Biochemist: The target is a bacterial precorrin-8X methylmutase: METIRWNMSPAEIEQESFRRIEAECDLHRTLSAPHWRVARRLIHTTADMHIADTLVFRHDPVSAGLAALRRKAPIFCDSQMLRSGLSLPKLRMLHPGYGPEDLHCYITDPDVVERARAEGHTRALCSAEKARPLLDGGIVLIGNAPLALARIARYILEEGVRPALVVGMPVGFVNVVESKELLGRCPVPQIVLEGRRGGSALAVTTLHAVMESA

The starting binder is a nanobody: QVQLQESGGGLVQPGGSLRLSCAASGFTFSRSVMSWVRQAPGEGREWVSDITPTGDFTFYADSVKGRFTIARDNVKNTLYLLMDSLKSDDTAVYYCARLDTGEVSVRNPFGHWGQGTQVTVSS

Computed backbone of the complex, before any changes:
Amino acid sequence: METIRWNMSPAEIEQESFRRIEAECDLHRTLSAPHWRVARRLIHTTADMHIADTLVFRHDPVSAGLAALRRKAPIFCDSQMLRSGLSLPKLRMLHPGYGPEDLHCYITDPDVVERARAEGHTRALCSAEKARPLLDGGIVLIGNAPLALARIARYILEEGVRPALVVGMPVGFVNVVESKELLGRCPVPQIVLEGRRGGSALAVTTLHAVMESA
Amino acid sequence: QVQLQESGGGLVQPGGSLRLSCAASGFTFSRSVMSWVRQAPGEGREWVSDITPTGDFTFYADSVKGRFTIARDNVKNTLYLLMDSLKSDDTAVYYCARLDTGEVSVRNPFGHWGQGTQVTVSS
Repeated sequence: METIRWNMSPAEIEQESFRRIEAECDLHRTLSAPHWRVARRLIHTTADMHIADTLVFRHDPVSAGLAALRRKAPIFCDSQMLRSGLSLPKLRMLHPGYGPEDLHCYITDPDVVERARAEGHTRALCSAEKARPLLDGGIVLIGNAPLALARIARYILEEGVRPALVVGMPVGFVNVVESKELLGRCPVPQIVLEGRRGGSALAVTTLHAVMESA
Repeated sequence: QVQLQESGGGLVQPGGSLRLSCAASGFTFSRSVMSWVRQAPGEGREWVSDITPTGDFTFYADSVKGRFTIARDNVKNTLYLLMDSLKSDDTAVYYCARLDTGEVSVRNPFGHWGQGTQVTVSS
């Protein structure tokens, strides 16, 4: 007999989920709370205990991300799904001036579409190139496109660009692992899911989890 | 060469207080995230608290939140842990650590460590 708990609130479901996750692992004791909040949120979102095994934090990204959010850093998103998933109410808890104009996604911009067509490149690559002026001190969220991540990594390595935080979570089989390895060479704060896994929802969840450490 | 030296441990009754200190040298203390980690007898190491280079952010394990306070003095290159309302479950060796900001993962959660100081809470 299957027993469905129809009367649980969203908050109660979340609390129960975290309790069950903590019963299945010791990560809440061994990771610092800022890192654990990211890990548990990813586990909760995927219902996969093993996703935490691929999670890597480089160069103090939770503290760097919080500092950037408190000064209203621009946020670049590689997809509209990612941009649409970000919560303005949560962002405004870090800086009350956050608005839609601070969440940048260029994937459908006419100049990006035309440049991609003219050069024979992906819109994601051209979108990342349009983002260049935002990257110093900005927050970069990559949930789809490995070429967007790789392009930004090249700006960091070759032009000395310094984002405040890069969330590197492209998903797929082609260029994905390679783009994450290239990001790993960059001396900037970063949160990465190594391997093929990623996605816009996971990148959103990651930034929201960083905000929970405020 | 990185050196971290903890002090201030001892035997205390439940409900008591202690202040741990950690003298740091061999690196730029004021640019480093500093941590306290503890290890109870027969258990793995457990993260306790972090403090950012300027002290703008502090973080605590749920088990100690509200009872412990992390602080730093960047002039004296010293890290502190103020422990109040101590319980028998707080009995452990406490280590000062410089968080390895190069890479943190499930397999490598911490960086350089001190030698530790024993805290014993005994009724």

Where does it sit?

Structural biologist: On helices around target residues 27–39 and 63–70, and a strand from Leu55 to Arg58. The nanobody's framework and CDR2 meet the helices, while CDR3 runs along the strand. Numbering is sequential along each chain, not by an antibody scheme. The structures are computed, so every binding effect is a prediction, not a measurement.

Biochemist: What's the verdict on the first step, F59S in the binder?

Structural biologist: Unfavourable, with weaker predicted binding. Phe59 in CDR2 rests against target Pro34, Leu66 and Ser213. With serine, no reliable pose emerges, probably because a small polar group cannot cover that largely nonpolar patch.

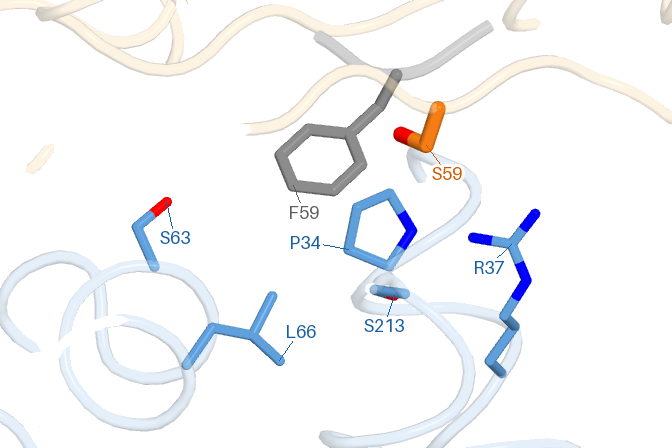
F59S, with the old side chain gray, the new one orange, and target Pro34, Arg37, Ser63, Leu66 and Ser213 blue. In every panel, a dashed line is a polar contact in that particular model; a bond that most other predictions lack is treated as absent in the text.

Biochemist: After T54I+F110K, does binding go down?

Structural biologist: Yes, it is predicted to fall sharply. Thr54 in CDR2 has no steady contact, and Phe110 in CDR3 only grazes target Thr30, yet the variant cannot be placed confidently. Those contacts don't explain the loss, and neither change can be blamed alone.

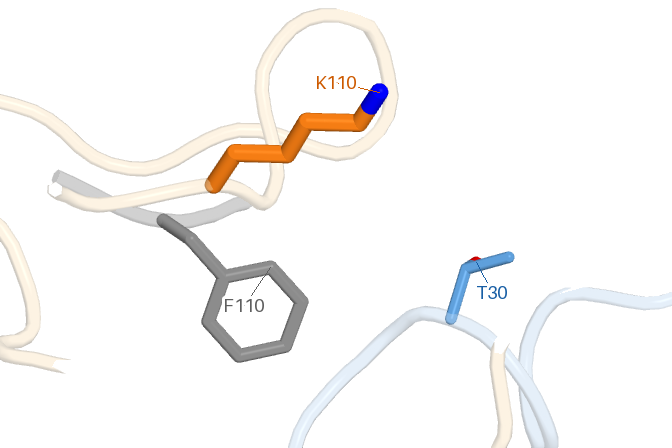
F110K beside target Thr30.

Biochemist: Does P109E impair binding?

Structural biologist: Yes, modelled binding is badly impaired. Pro109 in CDR3 just brushes target Thr30 and Leu31, and glutamate leaves the pose uncertain. Proline restricts the backbone, so it may help shape the loop.

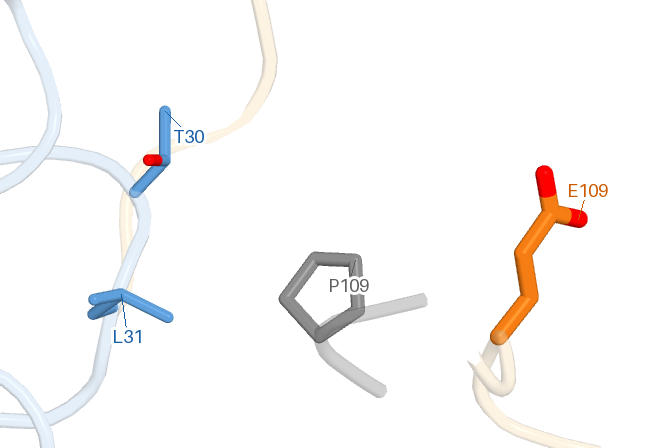
P109E laid onto the earlier design's pose, with target Thr30 and Leu31.

Biochemist: What's the verdict on F59M?

Structural biologist: Unfavourable, with much weaker predicted binding. The ring that meets target Pro34, Leu66 and Ser213 is gone, and so is any dependable pose. Methionine is nonpolar but flexible, suggesting that hydrophobicity alone is insufficient here.

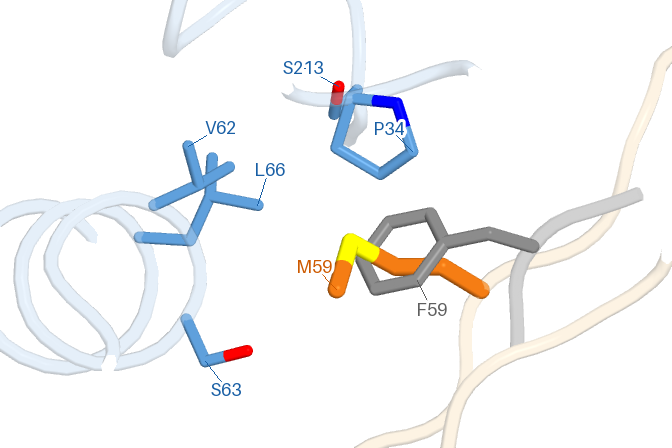
F59M with target Pro34, Val62, Ser63, Leu66 and Ser213.

Biochemist: After T52S+G102E, does binding drop?

Structural biologist: No, it is predicted to rise, and this becomes the working design. In CDR2, Thr52 skims target Ser63, while Ser52 also skims Asp60. In CDR3, Glu102 only brushes target Phe57, Arg58 and His59, as glycine does. Binder Glu46 stops packing against target Arg29. None of this clearly explains the gain.

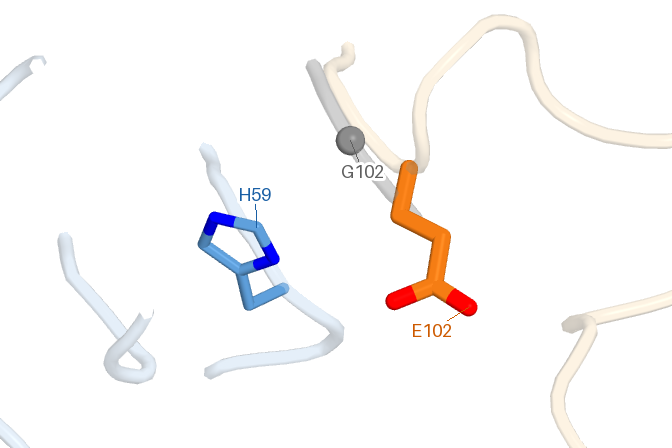
G102E beside target His59.

Biochemist: Does F57Y+E102R impair binding?

Structural biologist: Yes, predicted binding weakens. The binder's Phe57, in CDR2, lies against target Ser63, Leu66 and Ala67, whereas tyrosine leans on Arg70 instead. Binder Arg102 keeps glutamate's faint contacts but brings positive charge near target Arg58. Either the shifted ring or the reversed charge could be responsible.

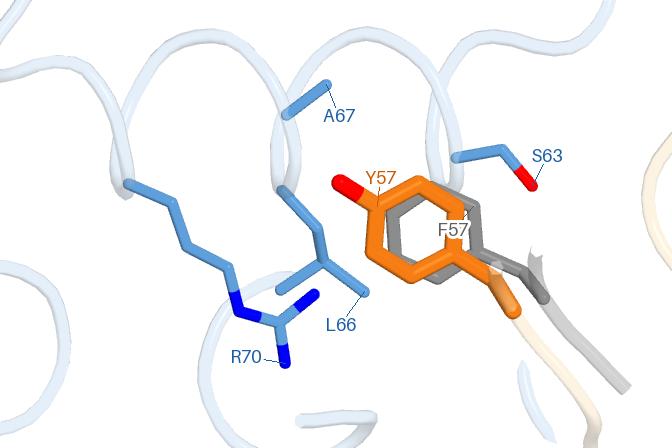
F57Y with target Ser63, Leu66, Ala67 and Arg70.

Biochemist: How does F59V fare?

Structural biologist: Unfavourably, with far weaker computed binding. In the working design Phe59 covers target Pro34 and Ser213; valine gives no trustworthy pose. Serine, methionine and valine all lose, so the patch seems to prefer a broad, flat ring, though the contacts don't say why serine costs least.

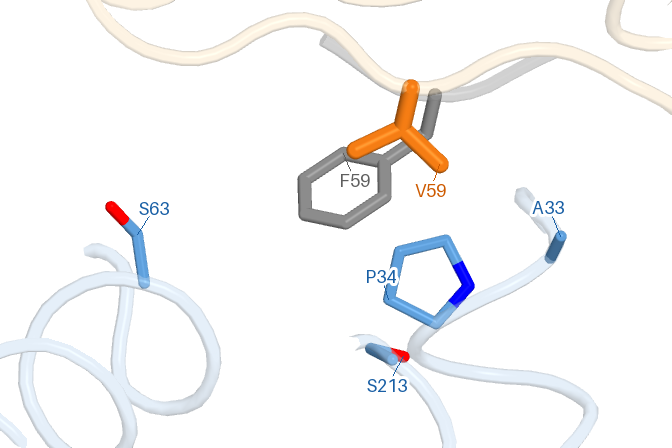
F59V with target Ala33, Pro34, Ser63 and Ser213.

Biochemist: After L99E, does binding go down?

Structural biologist: No, predicted binding goes up, and the change stays. Leu99 in CDR3 has no steady partner, while glutamate just reaches target His35, perhaps a suitable polar neighbour. Binder Val106 also gains packing against target Leu31 and Leu55, so the benefit may be indirect.

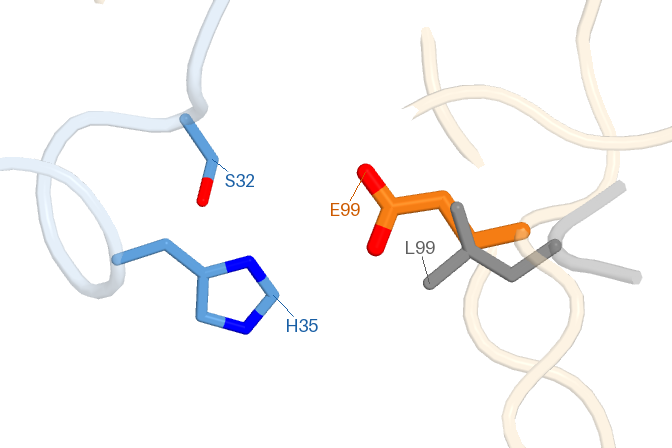
L99E with target Ser32 and His35.

Biochemist: Does E102L+V104I impair binding?

Structural biologist: Yes, severely in the predictions. Binder Glu102 now packs against target His59, which leucine only grazes. Binder Ile104 keeps valine's contact with target His35 and its backbone hydrogen bond to target Phe57. Binder Asp50 gains a hydrogen bond to target Ser32, but binder Val106 loses target Leu31 and Leu55. Poorer CDR3 packing may outweigh the new bond, though the two changes can't be separated.

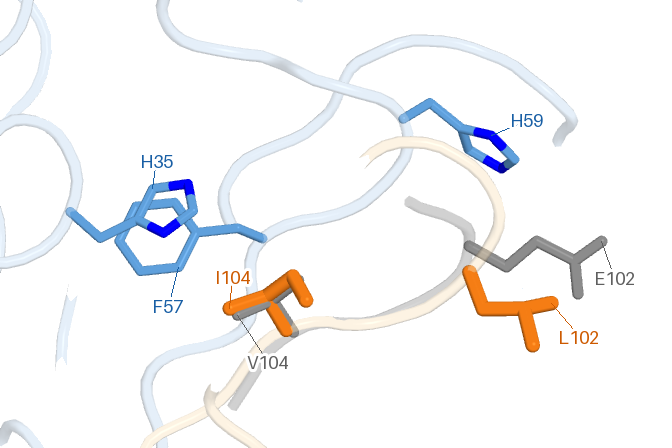
E102L+V104I with target His35, Phe57 and His59.

Biochemist: What's the verdict on S105T?

Structural biologist: Favourable: predicted binding improves, so it joins the working design. Ser105 in CDR3 lightly touches target Leu55; threonine also brushes Leu31 and Val56, and binder Val104 gains packing against target Phe57. Threonine's branched side chain favours an extended backbone, which may suit pairing with the target strand.

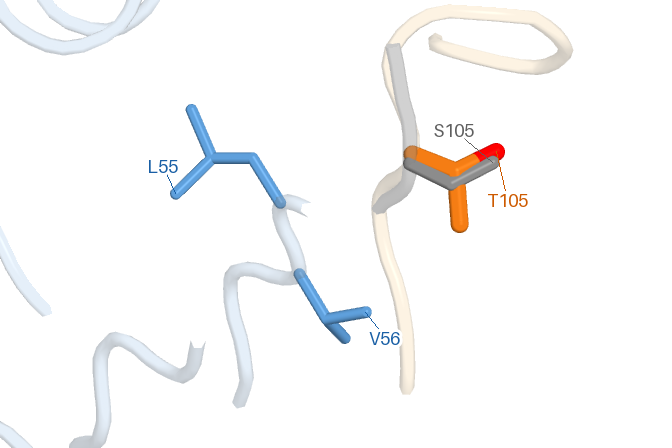
S105T with target Leu55 and Val56.

Biochemist: After R31K+D56E, does binding fall?

Structural biologist: No, it is expected to rise, and both changes carry forward. Positions 31 in CDR1 and 56 in CDR2 keep their charges and have no steady target contact before or after, so the contacts leave this unexplained.

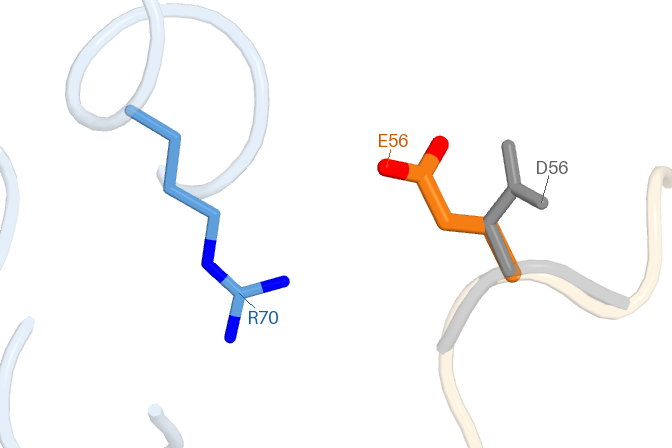
D56E with target Arg70.

Biochemist: Does E103W+V106Y impair binding?

Structural biologist: Yes, modelled binding is far weaker. In CDR3, Glu103 packs against target Val56 and forms a salt bridge with Arg58, despite the target's nearby Glu194. Tryptophan loses that bridge, moves onto target Leu31, His35 and Phe57, and takes over the backbone bond to Phe57 from binder Val104. Binder Tyr106 meets target Asp53 instead of valine's partners, Leu27 and Ala52. Binder Val104 and Pro109 also lose their packing against target His35 and Leu31, respectively. Together, the bulky rings seem to push the loop out of register.

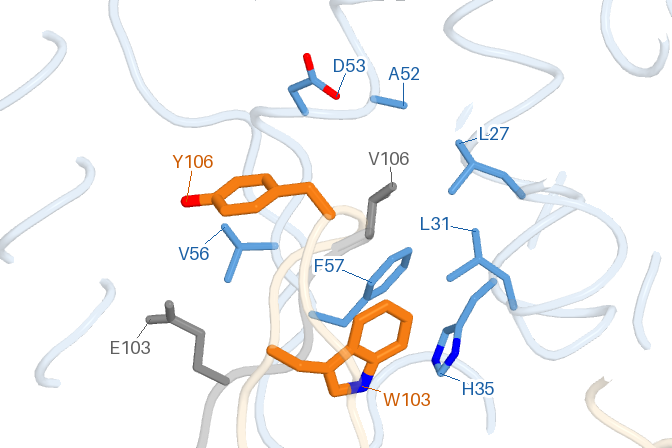
E103W+V106Y with target Leu27, Leu31, His35, Ala52, Asp53, Val56 and Phe57.

Biochemist: What's the verdict on D100N+F110Y?

Structural biologist: Favourable: computed binding improves, and both are kept. In CDR3, neither Asp100 nor Asn100 has a steady target contact, and Tyr110 grazes target Thr30 just as phenylalanine does. Binder Glu103 gains packing against target Arg58, while binder Thr101 loses its backbone hydrogen bond to target His59. The loop may settle differently, but neither change earns the credit alone.

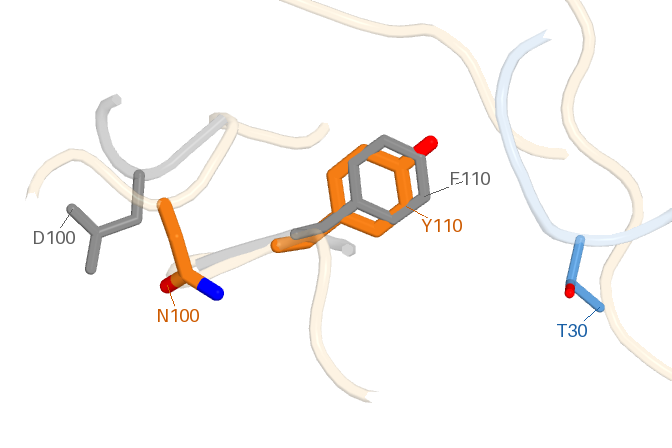
D100N+F110Y with target Thr30.

Biochemist: After F57L+Y110K, does binding go down?

Structural biologist: Yes, predicted binding drops steeply. Beforehand, binder Phe57 covers target Ser63, Leu66 and Ala67, and binder Tyr110 skims target Thr30; afterwards, the pose is unresolved. Both steps containing Lys110 fare badly, which casts suspicion on it, but each includes another change.

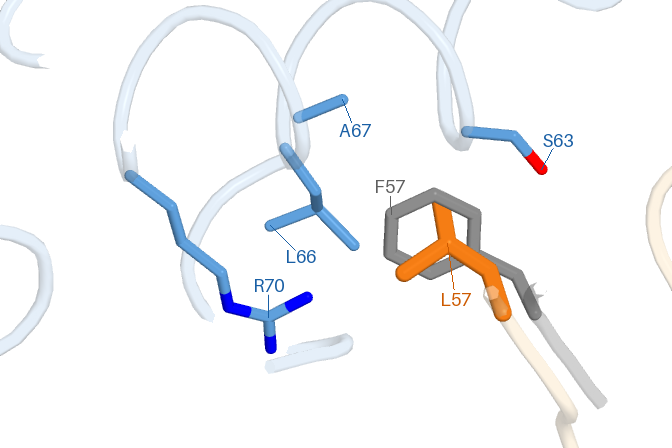
F57L with target Ser63, Leu66, Ala67 and Arg70.

Biochemist: Does F57L+F59L impair binding?

Structural biologist: Yes, it is predicted to suffer greatly. The two CDR2 rings share target Leu66 and between them cover Pro34, Ser63, Ala67 and Ser213. With leucines there is no convincing pose, plausibly because smaller, branched side chains cannot reproduce that aromatic surface.

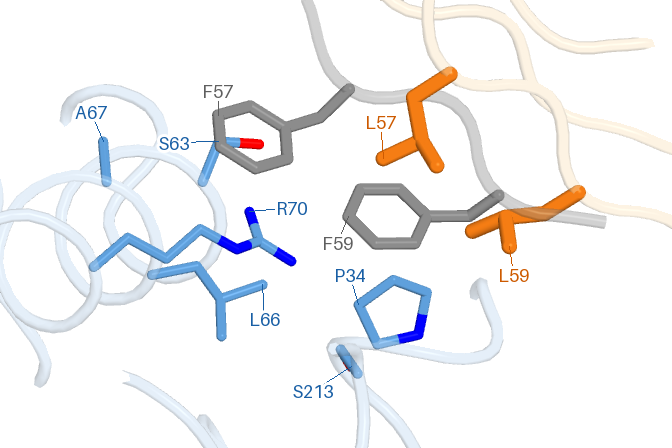
F57L+F59L with target Pro34, Ser63, Leu66, Ala67, Arg70 and Ser213.

Biochemist: Which design comes out best?

Structural biologist: The one carrying R31K+T52S+D56E+L99E+D100N+G102E+S105T+F110Y, with a confidently modelled interface and far better predicted binding than the start: QVQLQESGGGLVQPGGSLRLSCAASGFTFSKSVMSWVRQAPGEGREWVSDISPTGEFTFYADSVKGRFTIARDNVKNTLYLLMDSLKSDDTAVYYCARENTEEVTVRNPYGHWGQGTQVTVSS

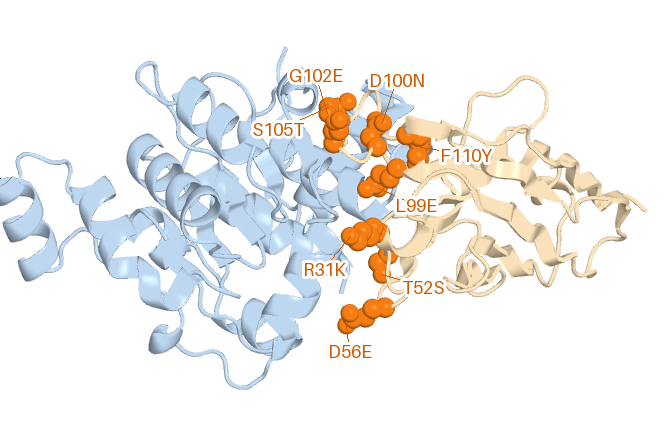
The final complex, with the target pale blue, the binder pale orange, and side chains that differ from the start as orange spheres.

Biochemist: So what does this target want from a binder?

Structural biologist: The predictions favour phenylalanine at binder positions 57 and 59, against the helical surface around target Leu66 and Pro34. The case is firmest at 59, since 57 never changes alone.

In CDR3, they favour Glu103 paired with target Arg58, a compact Val104 backbone-bonded to target Phe57, and a small nonpolar Val106 against target Leu27, Leu31 and Ala52. Proline is preferred to glutamate at binder position 109, while Glu99 and Thr105 each help despite light contact.

Binder Trp47 also lies along target residues 29–34, binder Val33 meets target Asp60, and binder Glu43 and Arg107 form salt bridges with target Arg29 and Asp53, though no step tests these positions.

The predictions discourage removing the CDR2 rings or putting bulky aromatics at 103 and 106 together. More tentatively, because these come only in pairs of changes, they also discourage lysine at 110 and arginine or leucine at 102.